The starting design is an 85-residue helical minibinder set against an ABM domain-containing protein. Every structure and outcome described here is a computed prediction, and none comes from an experiment.

Target: MESGRILTEVGAVVPADRRAALESAYRRLVDGPLPDGLLHTRLLRAEGGHWRIQTLWRDRAALDAMRAQPEPPAAPRLFREAGAEPTLTVLEVVAER

Starting design: SAEEYRRAWRLVEERGLLPEAIELALRFLENEGAVREYAERARRDEEALAIFLIAEDHVFFLGENDEEGRRILRRARRVWEELQR

Predicted complex (target, then binder):
């Protein structure tokens, strides 16, 4: 059965003096090997020190395979290493262009 | 703190403690009291603290469905065990 793409969004408020470290860590992460089924990822910044890492997964099975790896997911680690407490939203992509 | 979290990862990686963190994450999903008991140990033991913090990351990304989370973590444990062979 075919399932639609899944977007995961990990967000946190990041202390101003940790922003450069977060950006560098994200760039190192995406320059290296990425999980199978990861279609793209973005690091986003909004007002008030809010940041998000969005990751688009091919389908639910790809996301679940990533979750089943012995290593925990990388995105919350990036935020926690920057001193932030992340939150997670999981979304199904219903339409896109 | 960020420093504690980074140190936790160094210990976990250096000592090969991912299996312990996976097992602890499974216990967190099965028994709420296990969280409190282990947290008390983690206050006094740096290795236990590292295992605790990484276990929380495993639970973080599993969402709200405890049964699905348990299946995923059991699979992760099996993968890790196979890698040890």
């Amino acid at each position: 059965m075919e399932s639609g793409r899944i977007l995961t969004e990990v967000g946190a408020v990041v202390p101003a003096d940790r922003r450069a470290a977060l950006e560098s860590a994200y760039r190192r992460l995406v320059d290296g090997p990425l999980p199978d089924g990861l279609l793209h990822t973005r690091l986003l910044r909004a007002e008030g020190g809010h940041w998000r890492i969005q990751t688009l997964w091919r389908d639910r099975a790809a996301l679940d395979a990533m979750r089943a790896q012995p290593e925990p997911p990388a995105a919350p680690r990036l935020f926690r290493e920057a001193g932030a407490e992340p939150t997670l939203t999981v979304l199904e992509v219903v339409a896109e262009r | 703190s960020a420093e504690e979290y980074r140190r936790a990862w160094r210990l976990v990686e250096e000592r090969g403690l991912l299996p312990e963190a996976i097992e602890l994450a499974l216990r967190f999903l099965e028994n709420e009291g296990a969280v409190r008991e282990y947290a008390e140990r983690a206050r006094r033991d740096e290795e236990a603290l590292a295992i605790f913090l990484i276990a929380e990351d495993h639970v973080f990304f599993l969402g709200e469905n405890d049964e699905e989370g348990r299946r995923i973590l059991r699979r992760a444990r099996r993968v890790w065990e196979e890698l040890q062979r």

The binder's helix 4 runs through the middle of the interface. Its Ile54 and His58 meet a proline-rich target loop around Pro72, while its Phe60 and Phe61 cover a nonpolar patch that includes target Val10, Pro76 and Leu88. Binder helix 1 faces the charged target residues Arg77, Arg80 and Glu81, and helices 2 and 5 border the target stretch from Arg67 to Glu71. Each mutant is compared with the parent, the best design so far, and all substitutions are in the binder.

Q: What does Glu56Lys, in helix 4, do?

A: It ranks far worse. Glu56 only grazes target Arg80, but a lysine here puts like charges near each other. Repulsion is a plausible cause, though the mutant has no reliable bound structure to confirm it.

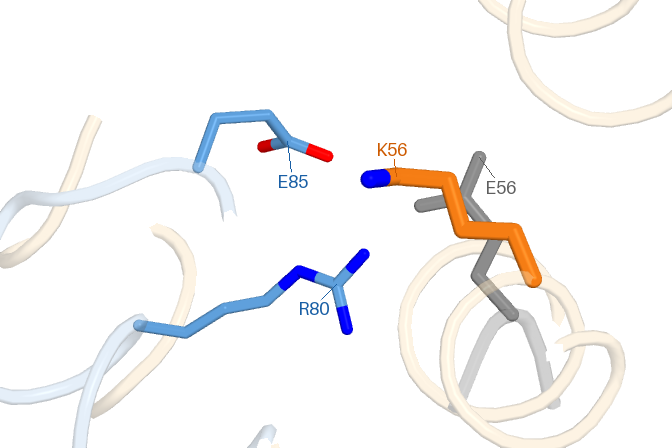
Glu56Lys beside target Arg80 and Glu85, with the old side chain in gray, the new one in orange and target residues in blue. Here and below, any dashes link polar atoms that lie close in one sampled model; the discussion ignores those that don't recur across predictions.

Q: How do Leu18Glu in helix 2 and Phe61Trp in helix 4 fare together?

A: Computed binding goes down sharply, and the binder's placement becomes uncertain. Leu18 rests against target Glu71, which a glutamate could repel. Phe61 sits among target Val10, Met66, Pro73 and Leu88, where tryptophan may be too bulky. Either substitution could be responsible.

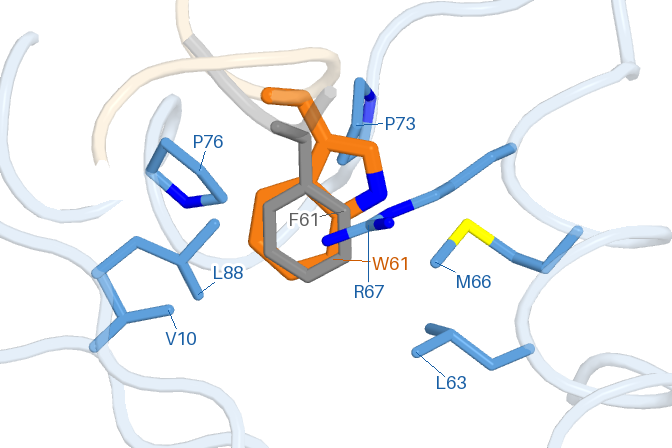
Phe61Trp among target Val10, Met66, Pro73, Pro76 and Leu88.

Q: What follows from Ile54Val, in helix 4?

A: The mutant underperforms badly in silico and finds no convincing fit. Ile54 leans on target Pro72. Valine is just one carbon smaller, which suggests that this nonpolar contact depends on reach.

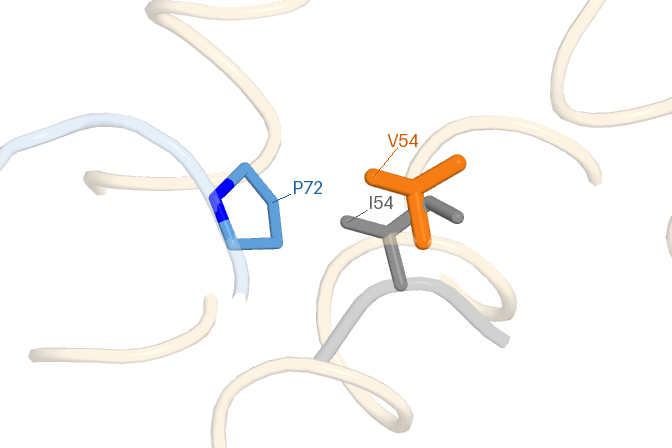
Ile54Val next to target Pro72.

Q: What about Phe60Gln, further along that helix?

A: It is predicted to bind much more weakly, with no settled position on the target. Phe60 covers target Val10, Pro76, Pro86, Thr87 and Leu88, and a polar amide probably suits this largely hydrophobic surface poorly.

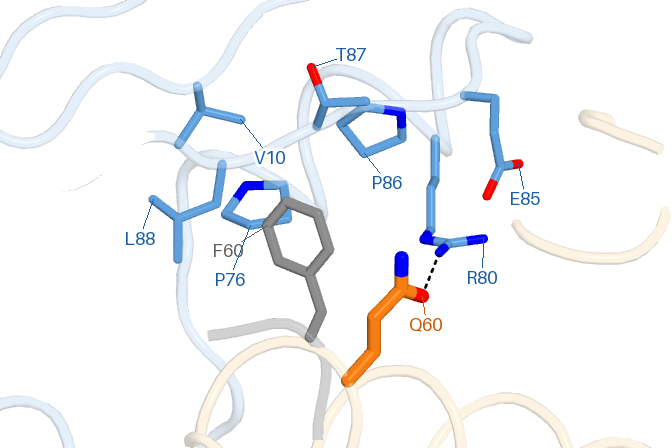
Phe60Gln with target Val10, Pro76, Pro86 and Leu88.

Q: How does Tyr5Asp in helix 1 with Arg75Phe in helix 5 compare?

A: The pair ranks far worse and cannot be placed reliably. In the parent, Tyr5 lies along target Arg77, Arg80 and Glu81, and Arg75 touches target Ala68. Aspartate lacks the tyrosine's broad ring and phenylalanine lacks the arginine's charge, but their effects cannot be separated here.

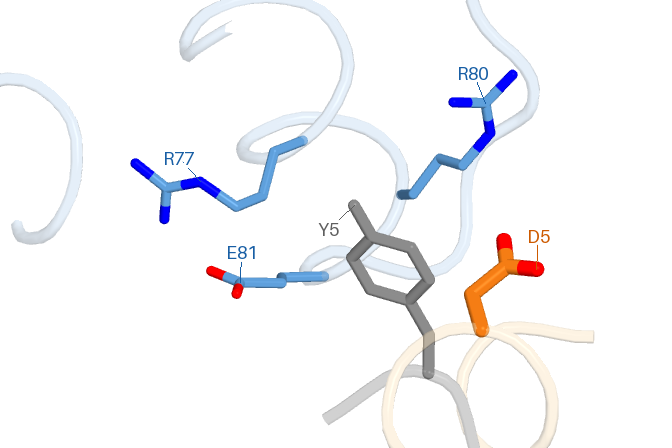
Tyr5Asp facing target Arg77, Arg80 and Glu81.

Q: And Arg75Val on its own?

A: This mutant is expected to be a much weaker binder, and its bound arrangement is unresolved. Valine may be too short to reach target Ala68, and it favors helices less than arginine does. That modest contact alone hardly explains so large a drop.

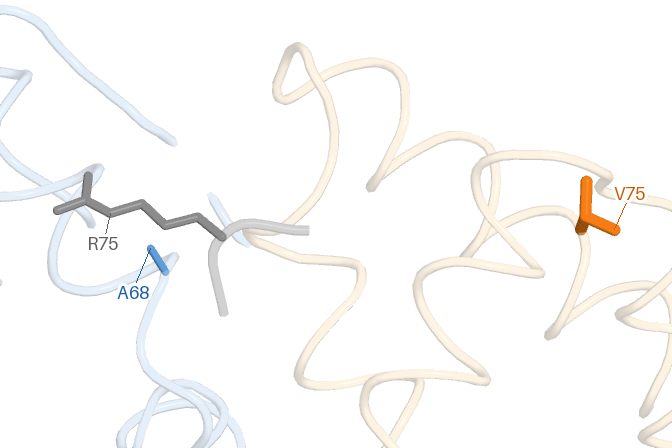
Arg75Val laid onto the parent's pose, near target Ala68.

Q: What happens with Ile54Arg, in helix 4?

A: Computed binding falls steeply, leaving no dependable complex. A long, charged side chain replaces the hydrocarbon that meets target Pro72. Taken with the valine result, this suggests that the site needs both nonpolar character and a close fit.

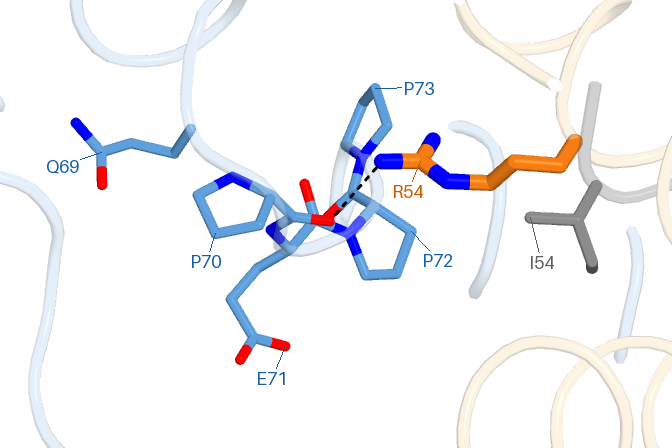
Ile54Arg beside the target loop from Gln69 to Pro73.

Q: Where does Tyr5Gln, in helix 1, rank?

A: It ranks far worse, with no clear binding mode. Glutamine can form hydrogen bonds, but it probably cannot replace the flat surface that tyrosine offers the long side chains of target Arg77, Arg80 and Glu81.

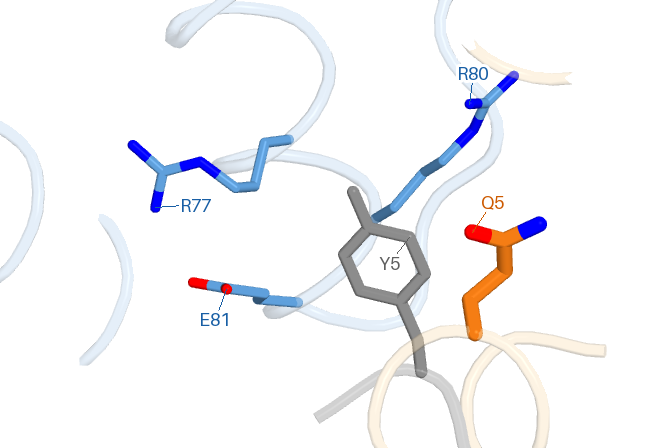
Tyr5Gln with target Arg77, Arg80 and Glu81.

Q: What comes of combining Arg6Leu in helix 1 with Glu68Lys in helix 5?

A: The combination underperforms heavily in silico, and its geometry is uncertain. Arg6, although close to the like-charged target Arg18, hydrogen-bonds to the backbone of target Glu81. Glu68, although near target Asp64, forms a salt bridge with target Arg67. Losing these bonds may outweigh any relief from repulsion, but neither substitution is tested alone.

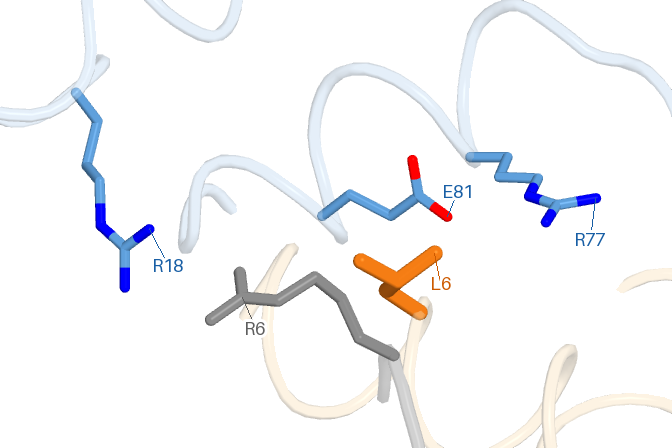
Arg6Leu laid onto the parent's pose, with target Arg18, Arg77 and Glu81.

Q: How does Phe60Ile, in helix 4, fare?

A: It ranks better and becomes the parent. The contacts do not readily explain why: where phenylalanine spreads across the nonpolar patch, isoleucine only brushes target Pro86 and Leu88. Elsewhere, the backbone of binder Leu53 gains a hydrogen bond to target Arg80, and binder Glu68 loses its salt bridge. Perhaps a smaller side chain that stays hydrophobic, unlike glutamine, lets the helix seat more comfortably.

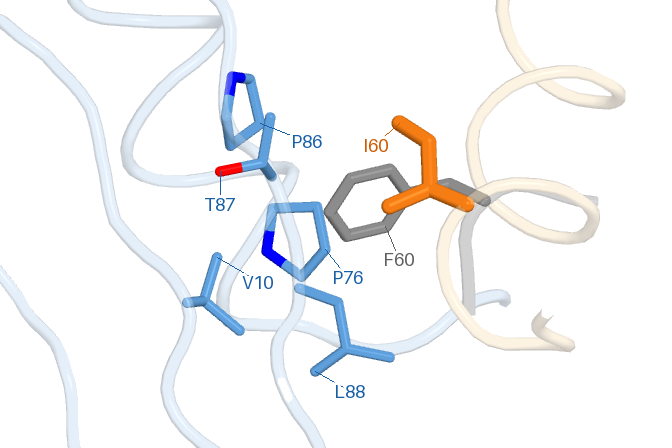
Phe60Ile with target Val10, Pro76, Pro86, Thr87 and Leu88.

Q: What is the effect of Asp66Pro, in helix 5?

A: Computed binding goes up, and the substitution is carried forward with Phe60Ile. Neither side chain keeps a steady hold on the target in this comparison, so the benefit may be indirect. Proline often suits the first turn of a helix and could stiffen the backbone here.

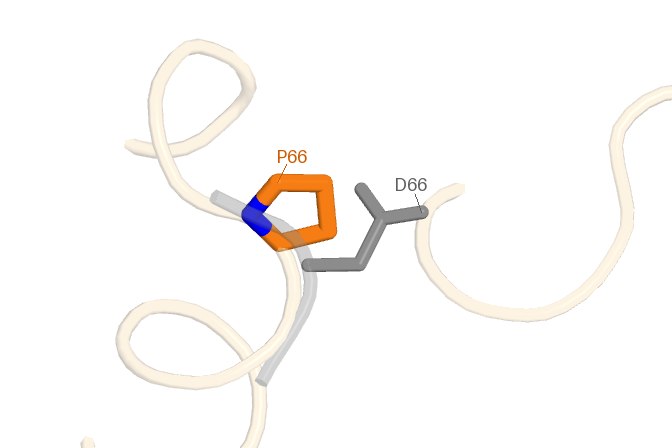
Asp66Pro, with no target residue close enough to be drawn.

Q: What does Leu18Phe, in helix 2, bring?

A: The mutant is predicted to bind far more weakly and has no trustworthy placement. Leu18 fits against target Pro70 and Glu71 in this parent, and a rigid aromatic ring may crowd that loop.

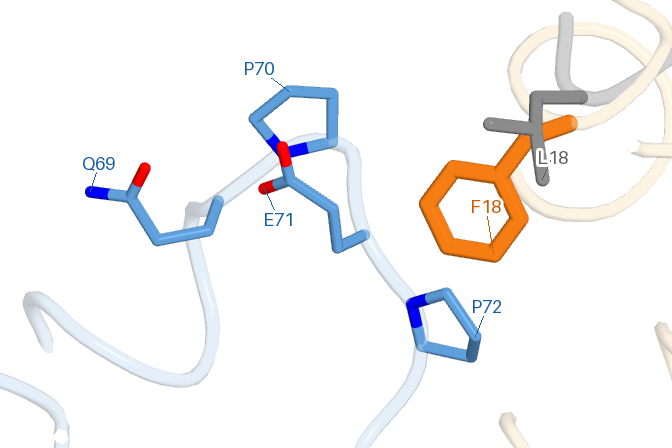
Leu18Phe beside target Gln69, Pro70, Glu71 and Pro72.

Q: How does His58Met, in helix 4, compare?

A: It ranks far worse, without a well-defined complex. His58 touches target Pro72 and hydrogen-bonds to the backbone of target Pro70. Methionine supplies bulk but cannot donate that bond, which likely helps to position the binder on the loop.

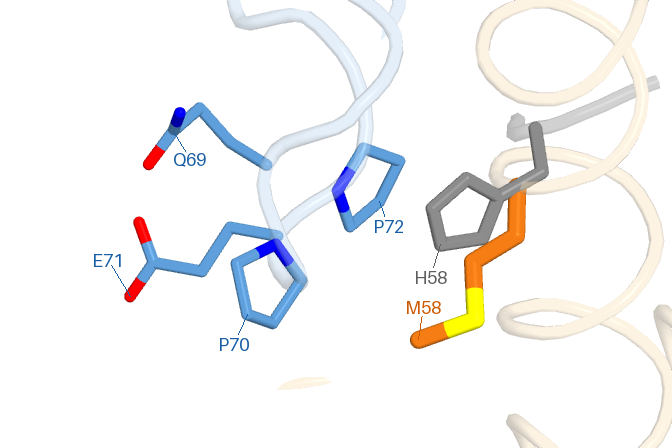
His58Met laid onto the parent's pose, with target Gln69 to Pro72.

Q: What about Val79Phe, in helix 5?

A: It is expected to be a weaker binder. Both side chains contact target Pro70, so the ring finds no new partner, and the contacts leave the decline unexplained.

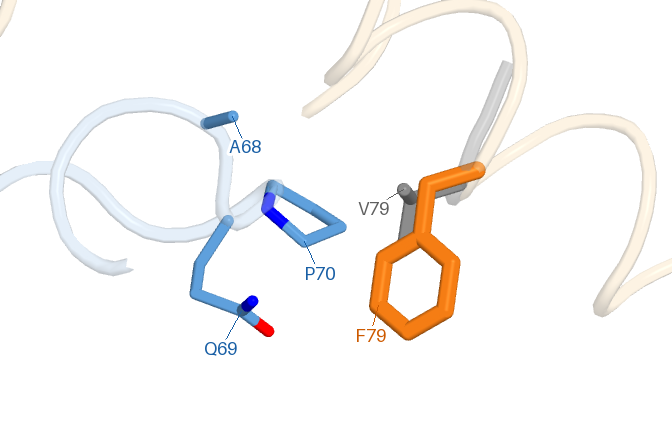
Val79Phe near target Ala68, Gln69 and Pro70.

Q: What follows from Trp9Tyr, in helix 1?

A: Computed binding drops a long way, and no reliable fit emerges. Trp9 spans target Pro72 and Arg77, linking the loop to the adjoining helix. Tyrosine is also aromatic, but its single ring may be too small to cover both.

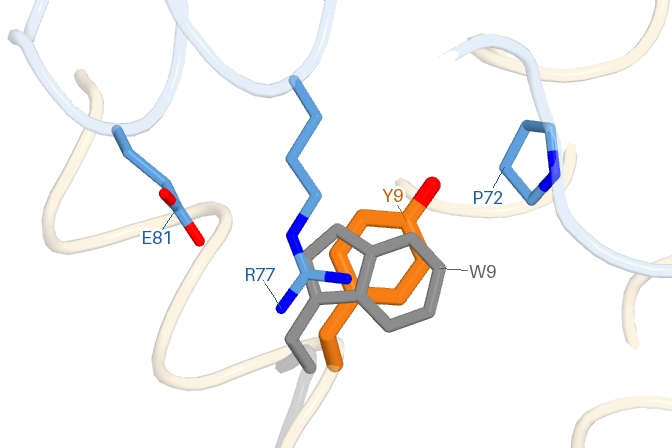
Trp9Tyr laid onto the parent's pose, with target Pro72, Arg77 and Glu81.

Q: How do Leu18Met and Ile22Arg, both in helix 2, perform?

A: They outperform the parent in silico, and both are kept. Met18 retains leucine's contacts with target Pro70 and Glu71 and adds Pro72, perhaps flexing where phenylalanine cannot. Arg22 trades isoleucine's contact with target Pro70 for one with Ala68, and hydrogen-bonds to the target backbone at Arg67 and Gln69. Other contacts shift too: binder Asp57 moves from target Pro72 to Pro76, and binder Phe61 reaches target Leu63. The gain cannot be assigned to either substitution alone.

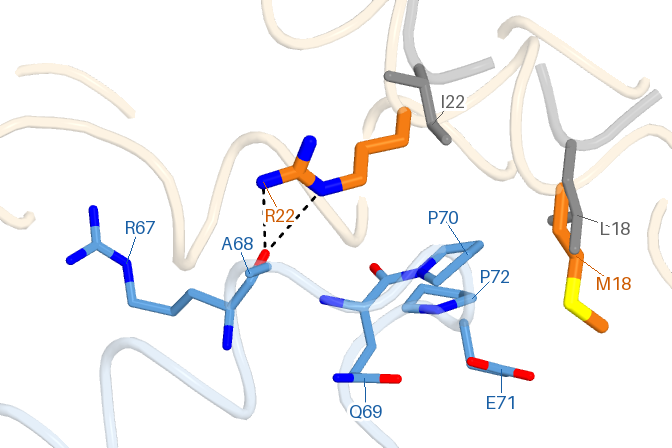
Leu18Met and Ile22Arg along target Arg67 to Pro72.

Q: What happens when Trp9Glu in helix 1 joins His58Leu in helix 4?

A: The mutant ranks far worse, and where it would sit is unclear. Glutamate removes the ring that covers target Pro72 and Arg77, while leucine's side chain cannot hydrogen-bond to target Pro70. Both could contribute, given the earlier single substitutions at these positions.

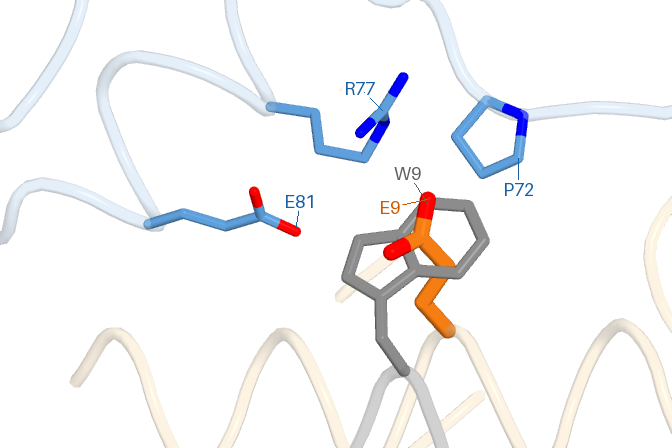
Trp9Glu with target Pro72, Arg77 and Glu81.

Q: And Ile54Ala in helix 4 with Pro66Tyr in helix 5?

A: Predicted binding is much weaker. Ala54 scarcely reaches target Pro72, in keeping with the valine result. Pro66, which in the current parent rests on target Leu88 and Val90, gives way to a tyrosine that keeps only Leu88. How the loss divides between them is unknown.

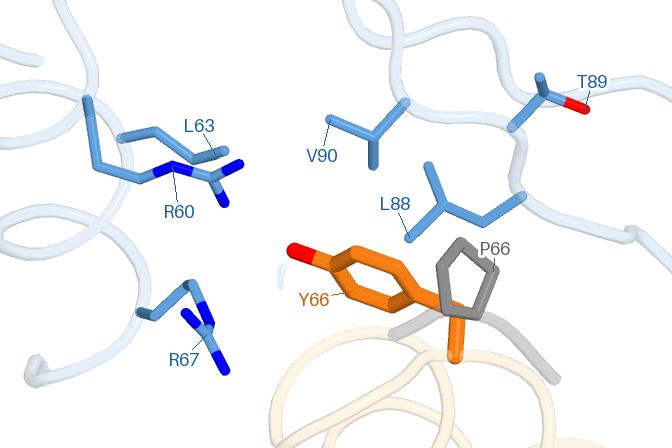
Pro66Tyr with target Leu63, Arg67, Leu88 and Val90.

Q: What does Phe61Asn, in helix 4, do?

A: It underperforms by a wide margin in silico. Asn61 keeps the backbone hydrogen bond to target Arg67 and touches that residue and Pro73, but loses target Thr8, Val10, Leu63, Met66, Pro76 and Leu88. The hydrogen bonds joining binder Arg22 to target Gln69 and binder Leu62 to target Arg67 also disappear. A small polar side chain apparently leaves this hydrophobic pocket underfilled.

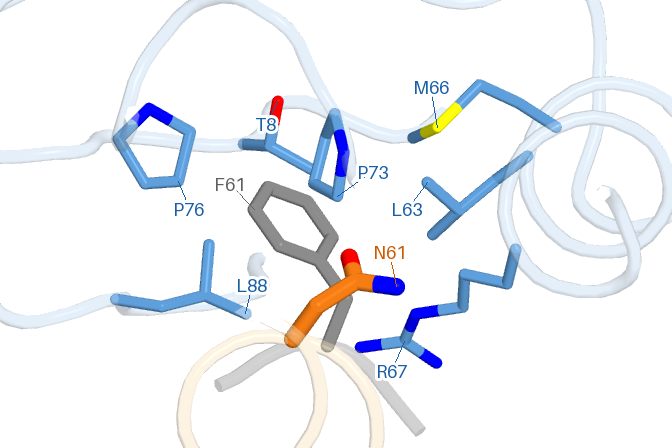
Phe61Asn among target Thr8, Leu63, Met66, Arg67, Pro73, Pro76 and Leu88.

The best design carries Leu18Met, Ile22Arg, Phe60Ile and Asp66Pro. It ranks far better than the start, and its interface is predicted with confidence.

Final design: SAEEYRRAWRLVEERGLMPEARELALRFLENEGAVREYAERARRDEEALAIFLIAEDHVIFLGENPEEGRRILRRARRVWEELQR

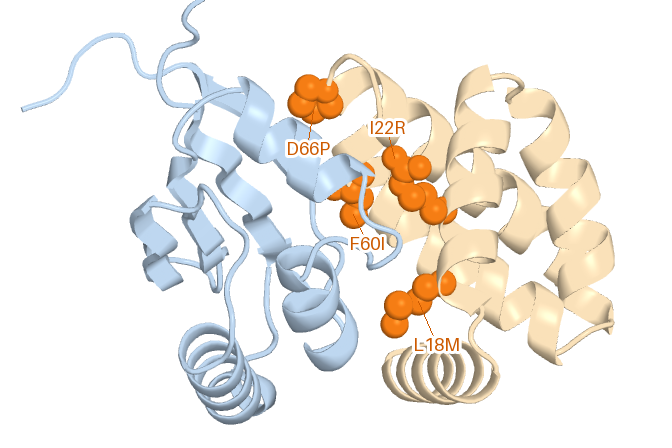
The whole final complex, with the target in pale blue, the binder in pale orange and the side chains that differ from the start as orange spheres.

The predictions favor a binder that fills the target's hydrophobic pocket with Phe61, beside a smaller nonpolar residue, Ile60. Around target Pro72 they favor a close fit from binder Ile54, the large ring of Trp9 and the hydrogen bond of His58. Binder Met18 and Arg22, as a pair, add flexible packing and hydrogen bonds to the target backbone, and Pro66 lies against the target strand at Leu88 and Val90.

On the target's charged helix, the favored design lays an aromatic ring, Tyr5, and acidic partners: Glu13 for target Arg77, and Glu56 and Asp57 for target Arg80. The predictions argue against a positive charge at binder position 54 or 56, polar amides at 5, 60 or 61, smaller side chains at 9 or 54, methionine at 58, valine at 75, and phenylalanine at 18 or 79.